Client: The target is a CSD domain-containing protein: MSKGTVKFFNDSKGYGFITEEGSNTDHFVHVSGLIDEIREGDAVEFELQQGKKGLNAVNVQVID

The starting minibinder is: GKKGKKKSDDDLVLEVLKPLKAMVLNLGPEAQEIFKKVKKEDPELFKSAEGLRKVMEKIAEEDDDAKEYLEVFDDYIEKLENQ

Predicted starting complex, target first:
């Protein structure tokens, strides 16, 4: 389980980015990987999972 | 001394490059090869947010999934530049 901050999320397309705490690495997230709705600036927990092509953030939950 | 560039220029490029890399990693090896080719052939594109957007455009010419990602990337860049 990783922690990070929602950098950006486009509600219309259902895609966005999460910046991982510590590493400062950005990860791609799709709306299908969300447990909670997210907004820019939310603190979240998430997992990294190998999708069809590459890594996605999944099981994303807001923690504050 | 220090870098002579304004902090915002270097910070802006980094804040656009990081999500670009995340999208390229998600898109897979074909997109990653295009990214590497553009970096080698057109390194000037990697020096501005506008240039980085053009890198994503070149990937989207060859990857249909990247076309939708480009719309999200555009929204992010516009928001970033207006703040």
């Amino acid at each position: 389980m990783s922690k990070g901050t929602v950098k950006f999320f486009n509600d219309s397309k259902g895609y966005g980015f999460i910046t991982e705490e510590g590493s400062n690495t950005d990860h791609f997230v799709h709306v299908s990987g969300l447990i909670d709705e997210i907004r820019e600036g939310d603190a979240v927990e998430f997992e990294l999972q190998q999708g069809k092509k590459g890594l996605n953030a999944v099981n994303v939950q807001v923690i504050d | 001394g220090k870098k002579g560039k304004k902090k915002s220029d270097d910070d802006l490029v980094l804040e656009v490059l990081k999500p670009l890399k995340a999208m390229v990693l998600n898109l897979g090896p074909e997109a990653q090869e295009i990214f590497k080719k553009v970096k080698k052939e057109d390194p000037e594109l990697f020096k501005s947010a506008e240039g980085l957007r053009k890198v994503m455009e070149k990937i989207a010419e060859e990857d249909d999934d990247a076309k939708e990602y480009l719309e999200v990337f555009d929204d992010y860049i516009e928001k970033l530049e207006n703040q």

Consultant: All structures and binding changes discussed here are computed predictions, not laboratory measurements.

Client: The first candidate makes two edits in binder helix 1, M23F and N26D. M23 rests on target F17 and F28, while N26 touches F28 and hydrogen-bonds to the backbone of G54 and L55. Does this variant enhance binding?

Consultant: No, predicted binding falls sharply, and the binder has no reliable placement. A rigid ring may crowd the target's aromatics, or a charge may be unwelcome beside F28, but the two edits cannot be separated. The starting design remains the incumbent.

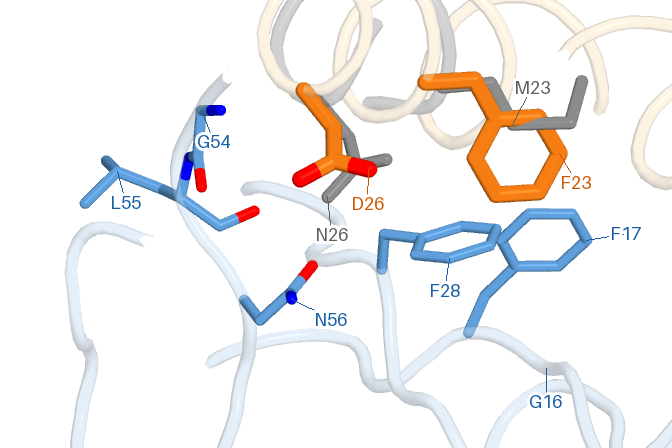
M23F and N26D overlaid on the earlier pose near target F17, F28, G54 and L55, with old side chains gray, new ones orange and target residues blue. In every panel, a dashed line is a polar contact in that particular model; only those that persist from model to model count as bonds in the text.

Client: Next, N26A comes with K79H in binder helix 5, where K79 touches target F8 and forms a salt bridge with E40. Would ordering this give me a better binder?

Consultant: Yes, a better one is predicted, and it becomes the incumbent. A26 keeps the F28 contact and the backbone bond to G54, and binder L25 now bonds backbone to backbone with target L55. H79 still touches F8 and hydrogen-bonds to E40. A small residue at 26 may let the backbones meet, though either edit could be responsible.

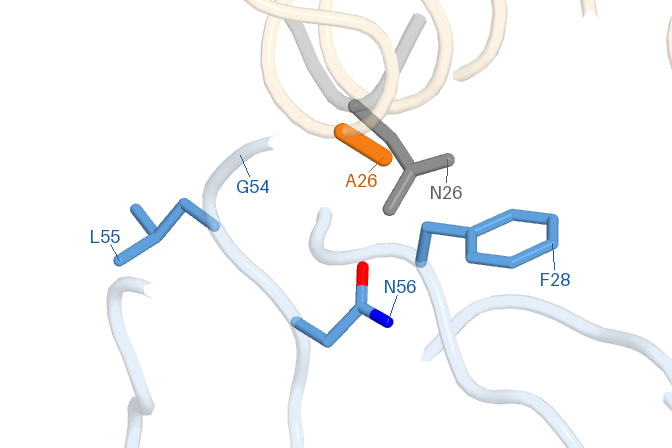
N26A beside target F28, G54, L55 and N56.

Client: Binder P19 lies against target K7 and F17, and the terminal Q83 hydrogen-bonds to target E40. How would you categorise P19Q with Q83N?

Consultant: Strongly affinity-reducing, by prediction. The binder shifts, Q19 only grazes target F17 and D26, and N83 has no lasting contact. A polar amide probably covers F17 poorly, though the shorter terminal side chain may share the blame.

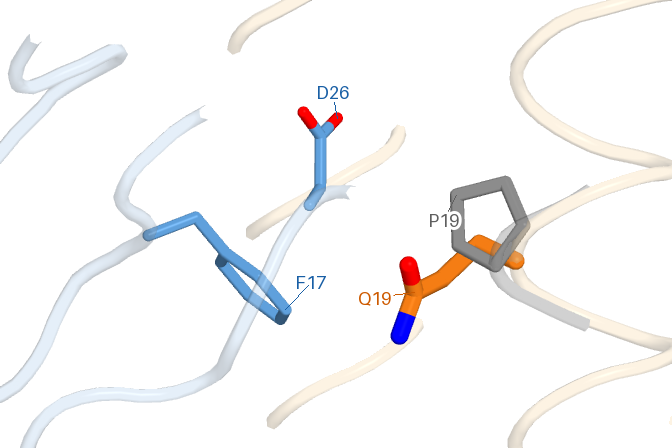
P19Q near target F17 and D26, with the old binder overlaid on the new pose.

Client: Do L25Q and D75E leave binding intact? Binder L25 has that backbone bond to target L55, and D75, in helix 5, hydrogen-bonds to target N10 and pairs with K13.

Consultant: Yes, predicted binding is essentially untouched, so the incumbent stays. Q25 keeps the backbone bond, which needs no particular side chain. E75 keeps N10 but loses the K13 salt bridge, suggesting that bridge is dispensable.

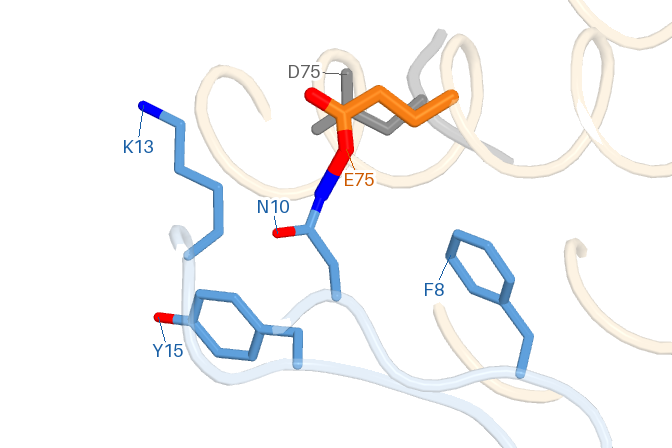
D75E with target F8, N10, K13 and Y15.

Client: Binder A22, in helix 1, sits against target D26 and H27. What is the net effect of A22V?

Consultant: A large net loss in predicted binding. V22 touches target T25 instead, and the binder loses its L25 bond to L55, its A26 contact with F28 and its D65 salt bridge to K53. The branched side chain probably pushes the helix off a strand that alanine fits closely.

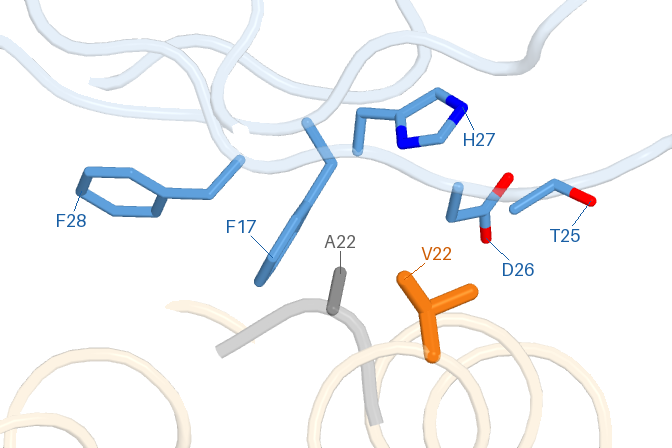
A22V with target F17, T25, D26, H27 and F28.

Client: Binder K18 touches target D26 and lies near the like charge of K7, while L25 bonds to the L55 backbone. Does K18H with L25I enhance binding?

Consultant: No, predicted binding is unaltered, and neither edit is kept. H18 touches target N24 and D26 and hydrogen-bonds to the N24 backbone, while I25 trades the backbone bond for packing against L55. Gains and losses may cancel.

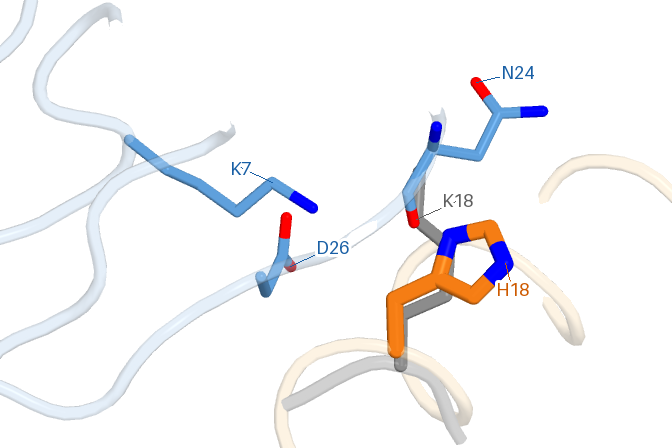
K18H with target K7, N24 and D26.

Client: Would ordering P19V, replacing the proline against target K7 and F17, give me a better binder?

Consultant: No, an equivalent one is expected, so proline stays. Valine keeps both contacts, which suggests that a compact nonpolar side chain is enough here.

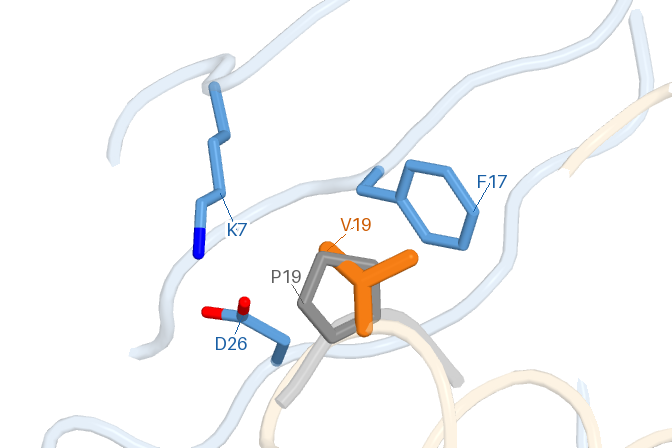
P19V with target K7, F17 and D26.

Client: Categorise A26V with L27F. Binder A26 touches target F28 and bonds to the G54 backbone, while L27 just brushes target K53.

Consultant: The prediction is strongly affinity-reducing. V26 makes only glancing contacts, F27 gains nothing, and the binder loses both backbone bonds to the target along with A22's contact on H27. Branching at 26 may hold the backbones apart, although F27 could contribute.

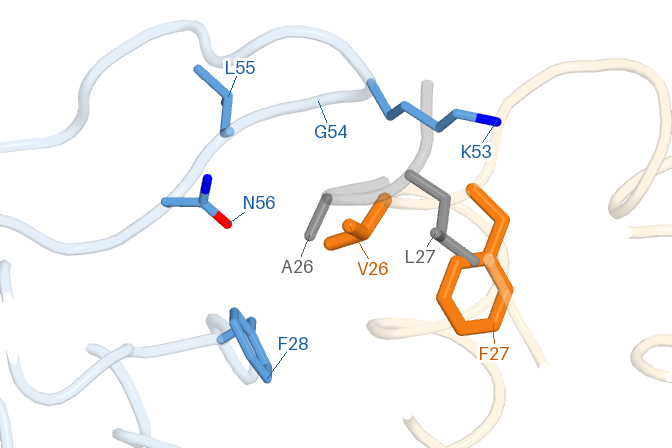
A26V and L27F near target F28, K53, G54, L55 and N56.

Client: Do L25M and V72I leave binding intact? Binder L25 meets target L55 through its backbone, and V72, in helix 5, rests on target Y15.

Consultant: Yes, and predicted binding improves, making this the incumbent. M25 keeps the backbone bond and also packs against L55. I72 reaches target F28 as well as Y15, while binder M23 loses touch with F28. Fuller nonpolar coverage plausibly helps, but neither edit is tried alone.

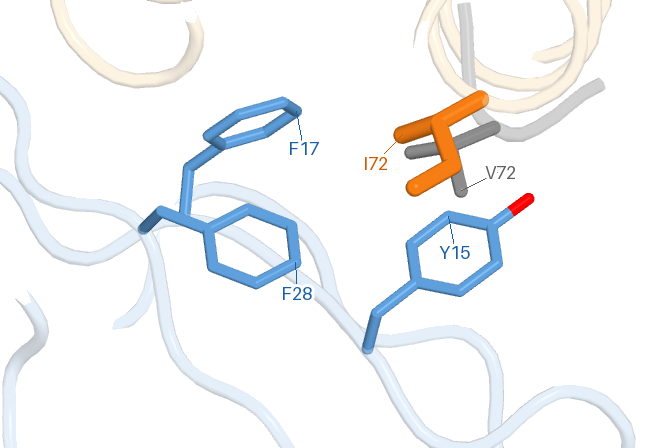
V72I with target Y15, F17 and F28.

Client: What is the net effect of G1S with M25Q? Binder G1 has no stable contact, and M25 both bonds to and leans on target L55.

Consultant: No net effect is predicted, and the incumbent stands. S1 stays free and Q25 keeps both L55 interactions. Methionine therefore seems inessential, which hints that I72 matters more in the previous pair.

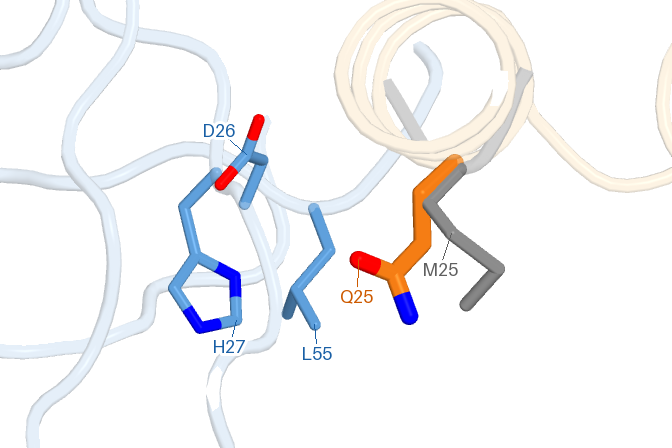
M25Q with target D26, H27 and L55.

Client: Binder Y76, in helix 5, lies on target F8 and F17. Does Y76H enhance binding?

Consultant: No, it greatly reduces predicted binding. H76 touches target K7 and F8 but misses F17, while binder I72 loses F28 and D75 loses Y15. The smaller, more polar ring probably cannot span the two phenylalanines.

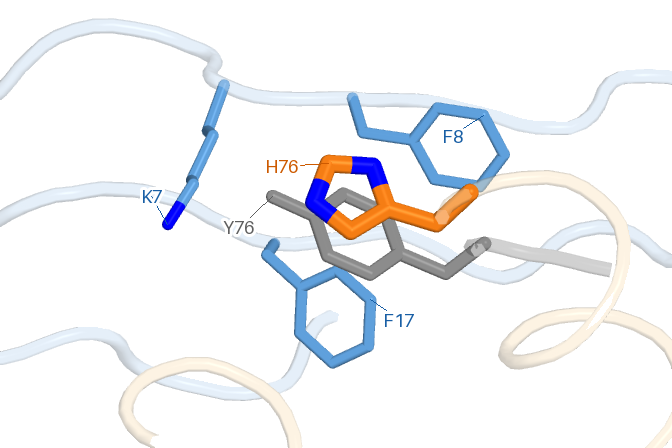
Y76H with target K7, F8 and F17.

Client: Would ordering Y76F, at that same spot on target F8 and F17, give me a better binder?

Consultant: No, the prediction is an equivalent binder, so tyrosine stays. F76 covers both rings and touches K7. The six-membered ring appears to do the work, with little need for the hydroxyl.

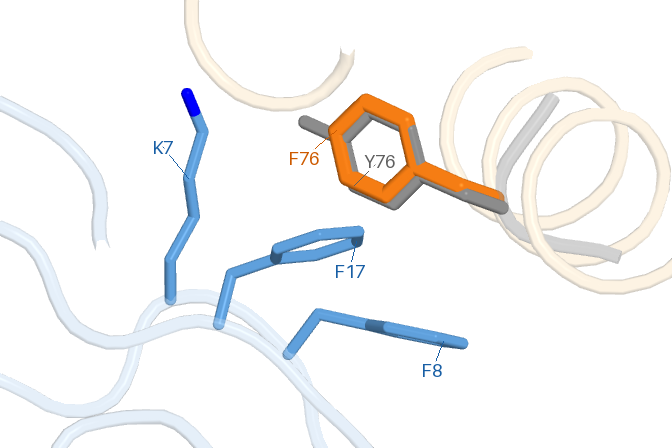
Y76F with target K7, F8 and F17.

Client: In the incumbent, binder M23 touches target F17. Categorise M23L.

Consultant: Affinity-enhancing, as modelled, and this is the new incumbent. L23 contacts both F17 and F28, and binder Y76 picks up target K7. Leucine's forked tip seems to fit against the two rings better than methionine, without phenylalanine's bulk.

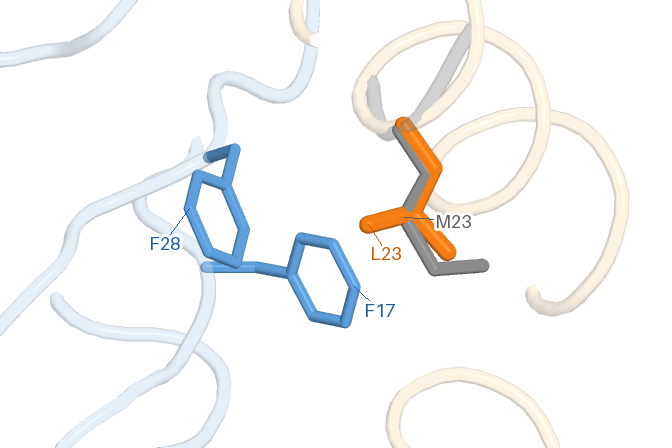
M23L with target F17 and F28.

Client: Does A26F leave binding intact? That binder alanine still touches target F28 and bonds to the G54 backbone.

Consultant: No, it impairs predicted binding. F26 keeps both interactions and adds target N56, but binder M25 stops packing on L55 and I72 leaves F17. Accommodating the ring seems to loosen the fit elsewhere.

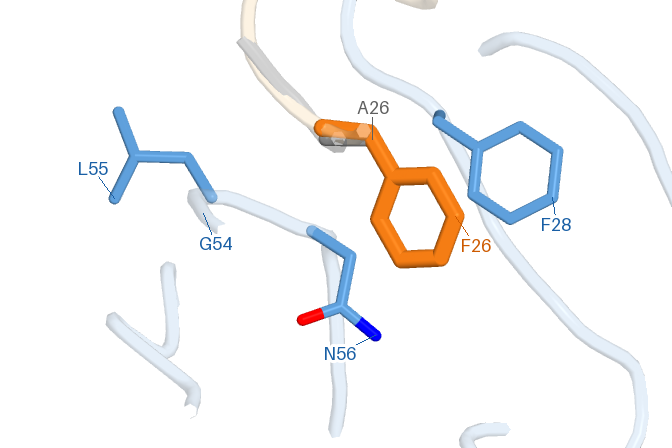
A26F with target F28, G54, L55 and N56.

Client: Binder K54, in helix 4, has no persistent contact with the target. What is the net effect of K54R?

Consultant: None is predicted, and lysine stays. Arginine keeps the charge and likewise finds no partner on the target.

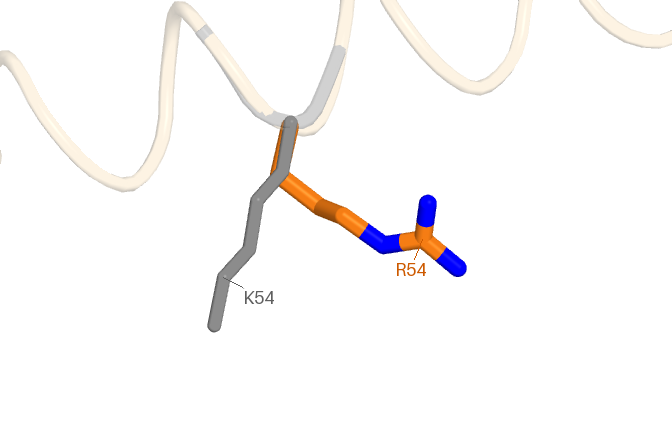
K54R, with no target residue close enough to draw.

Client: Does P19V with V38I enhance binding? Binder P19 now touches target F17, and V38, in helix 2, makes no regular target contact.

Consultant: No, predicted binding is unaltered, so neither is kept. V19 touches K7 and F17 as in the earlier candidate, and I38 stays out of the interface.

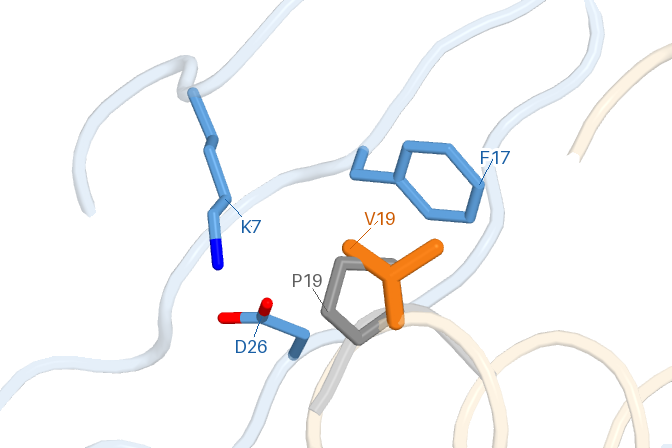
P19V with target K7, F17 and D26.

Client: Which design is best overall?

Consultant: The incumbent carrying M23L, L25M, N26A, V72I and K79H. It is predicted to bind far better than the start, with a confidently modelled interface.

Its sequence is: GKKGKKKSDDDLVLEVLKPLKALVMALGPEAQEIFKKVKKEDPELFKSAEGLRKVMEKIAEEDDDAKEYLEIFDDYIEHLENQ

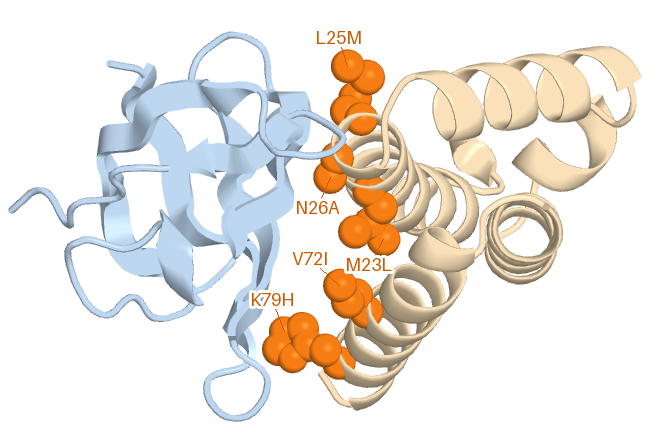
The final complex, with the target pale blue, the binder pale orange and the side chains that differ from the start as orange spheres.

Client: What does this target want from a binder?

Consultant: The predictions favor close nonpolar coverage of its aromatic face, F8, Y15, F17 and F28, by binder helices 1 and 5. That means proline or valine at binder position 19, leucine at 23, probably isoleucine at 72, and tyrosine or phenylalanine at 76. They favor alanine at 22 and 26, where helix 1 comes close to the target and forms backbone bonds to G54 and L55. Position 25 tolerates varied side chains.

Around the rim, binder E15 pairs with target K7, K18 with D26 and D65 with K53, while D75 hydrogen-bonds to N10 and Y15, and H79 and Q83 to E40. Their individual worth is not established.

The predictions argue against enlarging binder positions 22 or 26 and against histidine at 76. Glutamine at 19, phenylalanine at 23 or 27 and aspartate at 26 are suspect, though each appears only in a pair. The edits away from the interface bring no predicted gain.